Editing a minibinder against an archaeal hydrolase

The target is L-2-amino-thiazoline-4-carboxylic acid hydrolase from Candidatus Bathyarchaeota archaeon, or possibly one domain of it: MLALLGRIVGKAVAEAVIEEYNIEKNDLEGLKTALENILPKVMQFEAALEEGKLKTRSNCPVYKKYKEWCDKGCIPMIESFARSFNPKIKVKRISREPDKCEFEFSVDT

The starting binder, 74 residues long: GNFSKSKLVVLLFHVFINLLYKIEERGGVKNKEEIIELMREAMEETIKEMDASEEEKEALRKAVEKIIKEFASQ

The predicted pose of the binder on its target:
Amino acid sequence: MLALLGRIVGKAVAEAVIEEYNIEKNDLEGLKTALENILPKVMQFEAALEEGKLKTRSNCPVYKKYKEWCDKGCIPMIESFARSFNPKIKVKRISREPDKCEFEFSVDT
Amino acid sequence: GNFSKSKLVVLLFHVFINLLYKIEERGGVKNKEEIIELMREAMEETIKEMDASEEEKEALRKAVEKIIKEFASQ
């Protein structure tokens, strides 16, 4: 149930972002641009595109409060968001520390 | 100034965060109908908290109802 909710929300938000910012790139640079236009408005957020991978770090308002979301819904939501730019994008969580979550996005070849 | 869809995305983010907090506070949910009820509550709470214009409120309501419709259909 949480995974389904995450996928639907992730896609809906991505569609809104792509339309609003006229994002035409379908790669990790397009994804980075989308995230950089949204997430700094609502959290501490850093992103770097290095060696063909997009690495992000953010303070997550949900982690300490609702861990089940992080376990079941978060990755489905982030992946659905990212795949709205390119269906071959994969996401993995690199670390989950107090106040900081780190993700890595890559294009599946 | 003019309504920006970037504010719509921020409003949606806050609705969703409020939804997750509401689910946690009640110890989870049993079904989709409970999530739908909480999502509408989170939407109204977000509208009240963020002092949105009538145009922004309408855009948010349309976006949230579209999400609810898709969620209910799956």

The site is mostly helical. The binder's first helix runs from the target's Glu19 and Glu20, past Ile38, Val42 and Met43, to a patch formed by Val62, Tyr66 and Trp69. Its second and third helices cover the target's nonpolar N-terminal stretch, including Met1, Leu4, Leu5 and Ile8. Every structure here is computed, and every statement about binding rests on prediction, not measurement. Each step edits the binder and is compared with the baseline, the best design so far.

Step 1 changes phenylalanine 16 to tryptophan and glutamine 74 to tryptophan, and the modelled interaction gets much weaker. In the first helix, Phe16 lies against the target's Leu5, Val9, Trp69 and Met77. Tryptophan gives up Leu5 and Val9 and reaches Val62, while the binder's terminal Trp74 still meets the target's Leu4. The larger ring at 16 may fit poorly, but the edits are not separated.

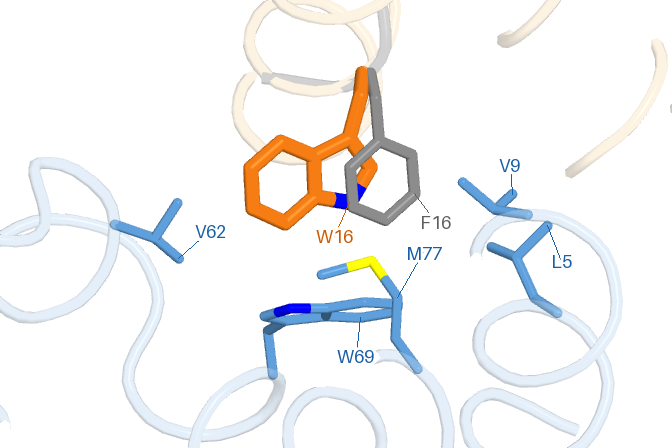
Phenylalanine 16 (old, gray) to tryptophan (new, orange), with the target's Leu5, Val9, Val62, Trp69 and Met77 in blue. Each close-up shows one of several predicted models, with close polar atoms joined by dashes; the text follows the consensus of the predictions, so the two can differ.

Step 2, phenylalanine 13 to histidine, brings a predicted loss. This first-helix residue keeps the target's Val42 but loses Met43. A smaller, more polar ring probably covers these greasy side chains less well.

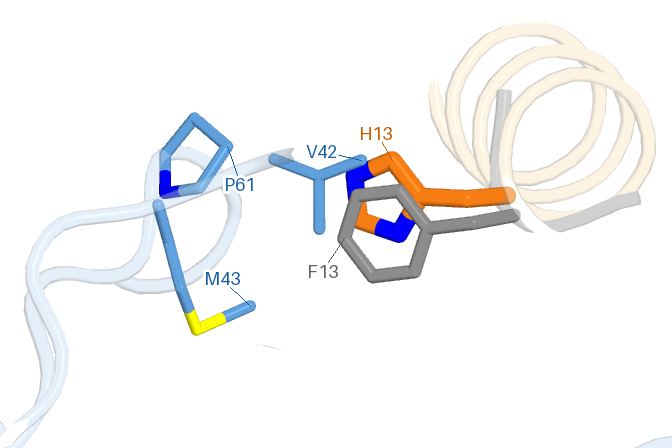
Phenylalanine 13 to histidine, beside the target's Val42, Met43 and Pro61.

Step 3 pairs tyrosine 21 to phenylalanine with glutamate 24 to glutamine, and the prediction holds level. Without its hydroxyl, residue 21 loses a hydrogen bond to the backbone of the target's Pro61, but stays on Lys65 and adds Val62. Residue 24 remains on the target's Tyr66. The hydrogen bond seems dispensable in this pairing, and the baseline stays.

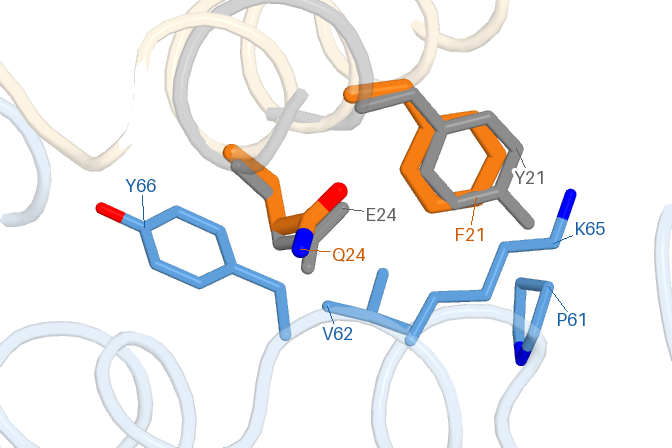
Tyrosine 21 to phenylalanine and glutamate 24 to glutamine, near the target's Pro61, Val62, Lys65 and Tyr66.

In step 4, phenylalanine 16 to glutamate and isoleucine 35 to phenylalanine give a large predicted loss. Glu16 retains the target's Trp69 and Met77 but leaves Leu5 and Val9. Phe35, in the second helix, adds the target's Leu2 to Met1 and Leu5. Burying a carboxylate among nonpolar residues is a plausible cost, though either edit could be responsible.

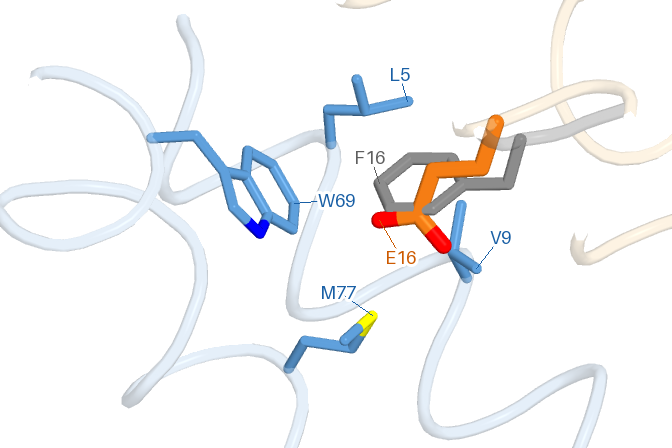
Phenylalanine 16 to glutamate, among the target's Leu5, Val9, Trp69 and Met77.

Step 5 takes lysine 5 to glutamine and glutamine 74 to isoleucine; the modelled interaction weakens. Lys5, early in the first helix, forms a salt bridge with the target's Glu19 and a backbone hydrogen bond with Glu20. Neutral glutamine loses both and merely rests on Glu20, while Ile74 stays on the target's Leu4. The missing charge may matter, but it is not tested alone.

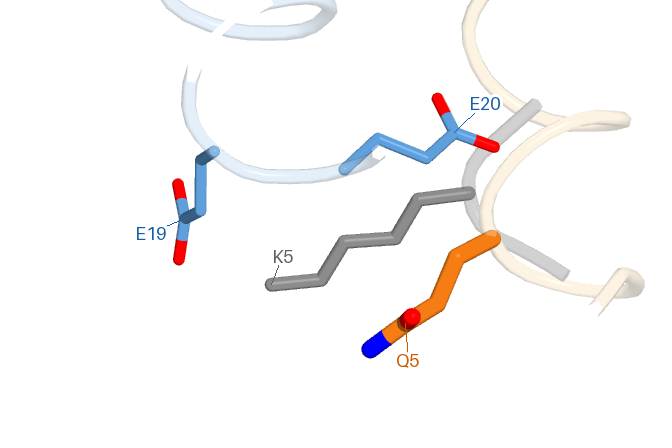
Lysine 5 to glutamine, next to the target's Glu19 and Glu20.

Step 6, glutamate 24 to methionine, leaves the prediction about the same. The flexible, nonpolar chain touches the target's Lys65 as well as Tyr66, yet the added contact brings no clear benefit, and the edit is not kept.

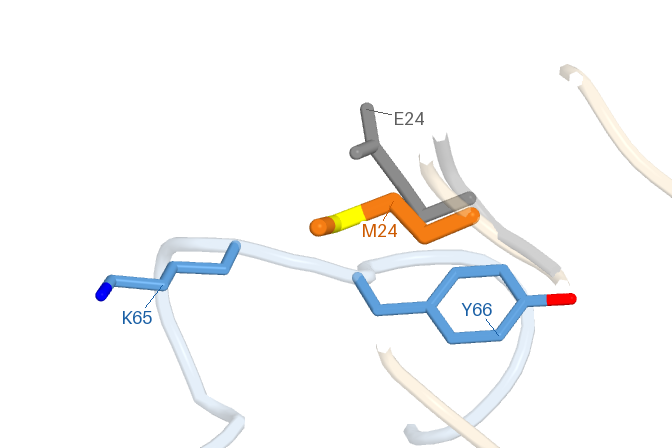
Glutamate 24 to methionine, with the target's Lys65 and Tyr66.

Step 7 combines lysine 5 to glutamate with leucine 20 to valine, for a predicted loss. Glu5 makes no lasting contact, as might be expected of an acid facing the target's Glu19 and Glu20. In the first helix, Leu20 spans the target's Val62, Tyr66 and Trp69, and the shorter valine misses Trp69. Either change could outweigh a new salt bridge from the binder's Lys66 to the target's Glu15.

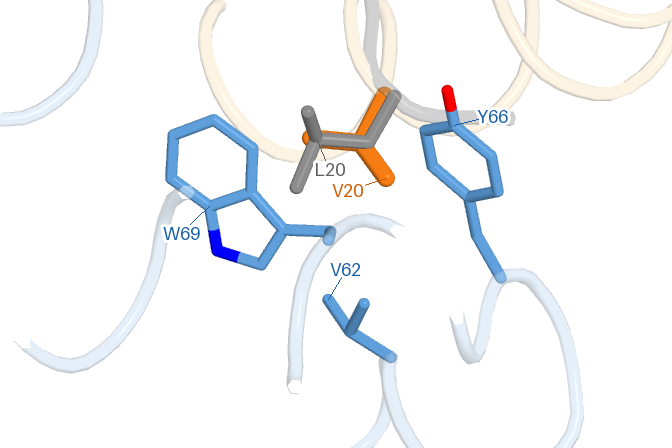
Leucine 20 to valine, facing the target's Val62, Tyr66 and Trp69.

With glutamate 24 to isoleucine and phenylalanine 71 to histidine in step 8, the modelled interaction becomes far weaker. The variant cannot be placed reliably on the target, so its contacts are unknown. In the baseline, Glu24 meets the target's Tyr66, and third-helix Phe71 covers Met1, Leu4, Leu5 and Ile8. Histidine may be too polar for that patch, but a contribution from Ile24 cannot be excluded.

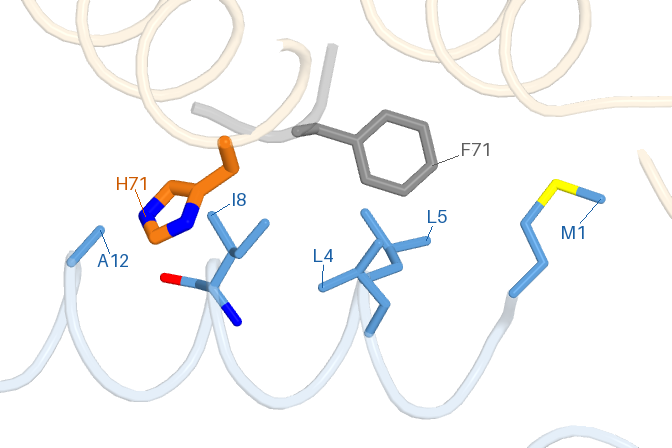
Phenylalanine 71 to histidine, laid onto the earlier pose beside the target's Met1, Leu4, Leu5, Ile8 and Ala12.

Step 9 changes isoleucine 35 to lysine, and the predicted loss is large. Isoleucine sits against the target's Met1 and Leu5, whereas lysine only grazes Met1. This single edit suggests that the spot needs nonpolar packing and accommodates a charge badly.

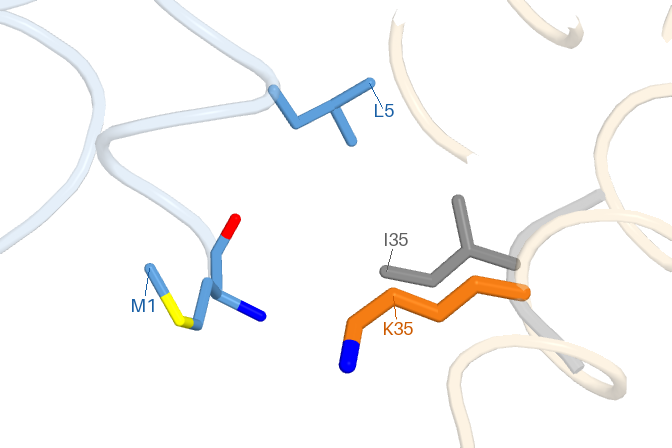
Isoleucine 35 to lysine, by the target's Met1 and Leu5.

Step 10, lysine 32 to leucine, makes the modelled interaction weaker. In the second helix, leucine settles on the target's Met1 and Leu4, which lysine hardly reaches. Elsewhere, however, the binder's Phe16 loses the target's Leu5, and the binder's Leu20 loses the target's Tyr66. Better packing at the edge may come at the center's expense.

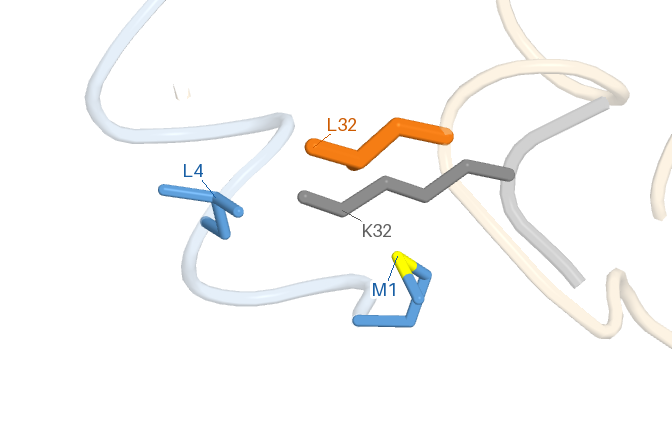
Lysine 32 to leucine, near the target's Met1 and Leu4.

A large predicted loss follows leucine 20 to tyrosine in step 11. Tyrosine keeps the target's Val62, Tyr66 and Trp69, but the binder's neighboring Phe16 comes away from Leu5, Trp69 and Met77. The bulky ring probably stops its neighbor from seating, so a residue can keep its own partners and still disrupt an interface.

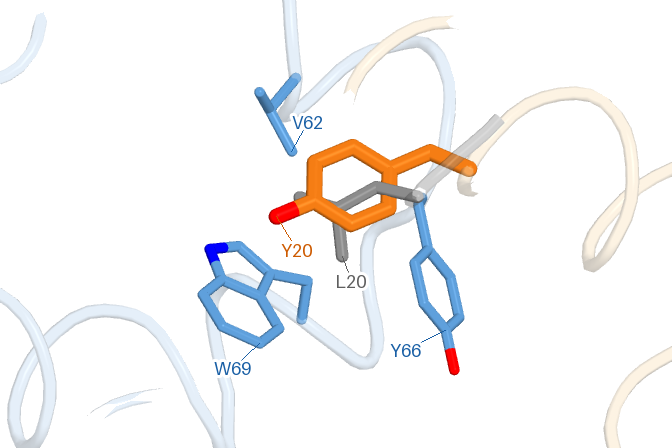
Leucine 20 to tyrosine, against the target's Val62, Tyr66 and Trp69.

Step 12 changes glutamate 24 to alanine, and the modelled interaction gets stronger. Both residues touch the target's Tyr66, so the contacts do not explain the gain. Removing the charge seems insufficient, since methionine made no difference; alanine's small size and preference for helices may help. Ala24 enters the baseline.

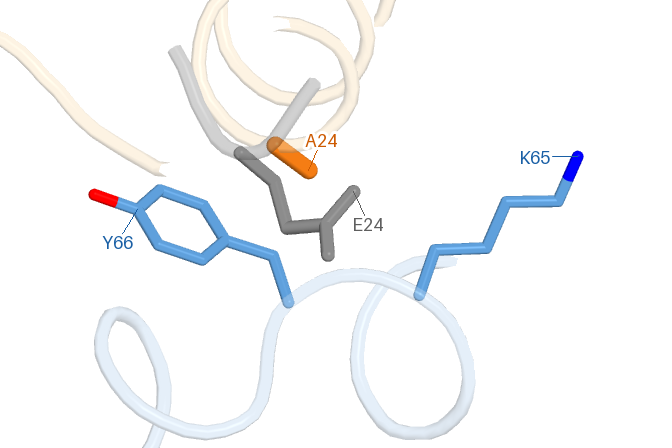
Glutamate 24 to alanine, beside the target's Lys65 and Tyr66.

Step 13, valine 9 to leucine, has little effect on the prediction. This first-helix residue keeps the target's Val17 and Ile38 but loses Ala16 and a backbone hydrogen bond with Glu20. Gains nearby, such as the binder's Val10 on the target's Val42, may compensate. The baseline keeps valine.

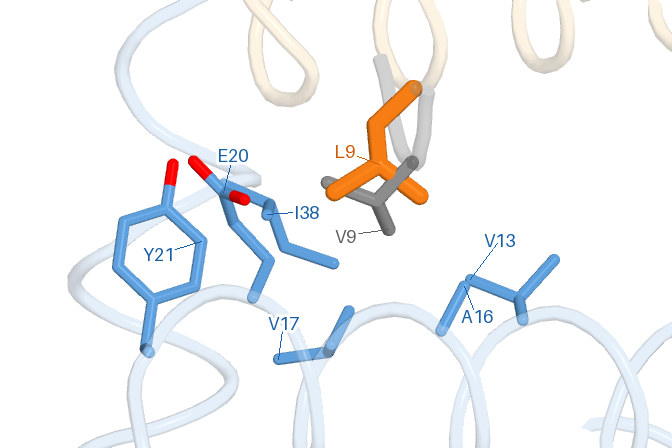
Valine 9 to leucine, with the target's Ala16, Val17, Glu20 and Ile38.

Step 14 makes two edits, valine 9 to alanine and tyrosine 21 to leucine, and yields a predicted gain. Ala9 preserves valine's contacts with the target's Ala16, Val17, Glu20 and Ile38. Leu21 loses the hydrogen bond and only skims the target's Pro61 and Lys65. Meanwhile, the binder's Leu8, Phe13 and Ile17 pick up the target's Ala16, Met77 and Pro61, respectively. Smaller side chains may let the helix sit closer, though neither edit can be credited alone. Both join the baseline.

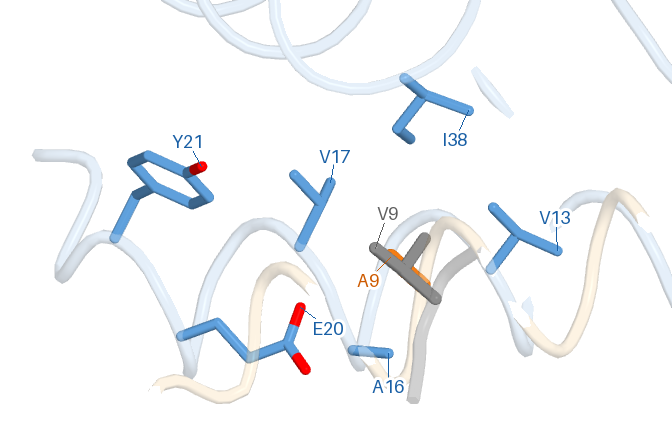
Valine 9 to alanine, with the target's Ala16, Val17, Glu20 and Ile38.

In step 15, glutamate 70 to aspartate leaves the modelled interaction essentially unchanged. Either acid rests on the target's Ile8 from the third helix, suggesting that this small difference in length matters little. Glu70 stays.

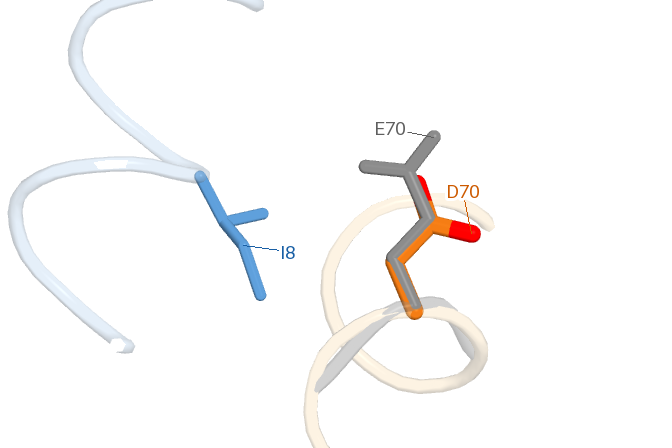
Glutamate 70 to aspartate, next to the target's Ile8.

Step 16, asparagine 31 to serine, gives no clear predicted gain or loss. Both polar residues, in the loop before the second helix, only brush the target's Met1, so little is probably at stake. The edit is not carried forward.

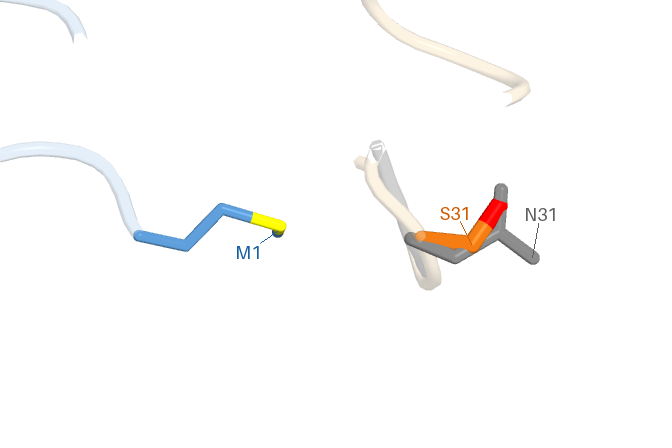
Asparagine 31 to serine, near the target's Met1.

The best design comes from step 14 and carries Ala9, Leu21 and Ala24. Its interface is confidently modelled, and its predicted interaction is stronger than the starting binder's.

Its sequence: GNFSKSKLAVLLFHVFINLLLKIAERGGVKNKEEIIELMREAMEETIKEMDASEEEKEALRKAVEKIIKEFASQ

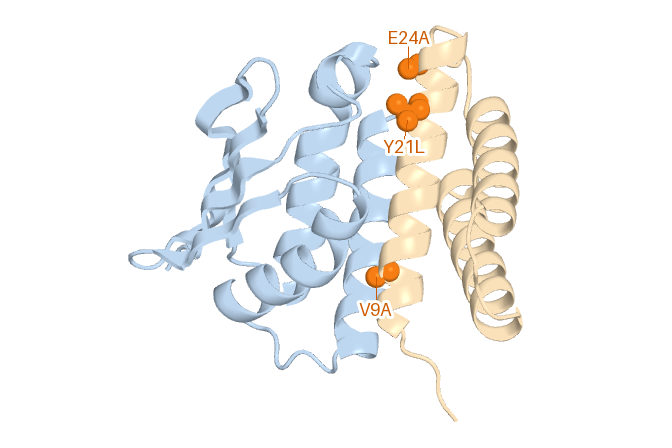
The final complex, with the target pale blue, the binder pale orange and the side chains that differ from the start as orange spheres.

Against this target, the predictions favor a closely fitted nonpolar face. On the first helix, that means Phe13 on the target's Val42 and Met43, Phe16 among Leu5, Val9, Trp69 and Met77, and a medium-sized leucine at 20 against Val62, Tyr66 and Trp69. The binder's Ile35 and Phe71 cover the target's N-terminal stretch, and a positive Lys5 complements the target's Glu19. The evidence for positions 5, 16 and 71 comes from paired edits and is less certain.

Around that core, the predictions favor less bulk in the binder: alanine at 24, and alanine at 9 together with leucine at 21. They disfavor a polar ring at 13, a charge at 35, a large ring at 20, and added edge contacts, as with leucine at 32, that come with looser packing at the center.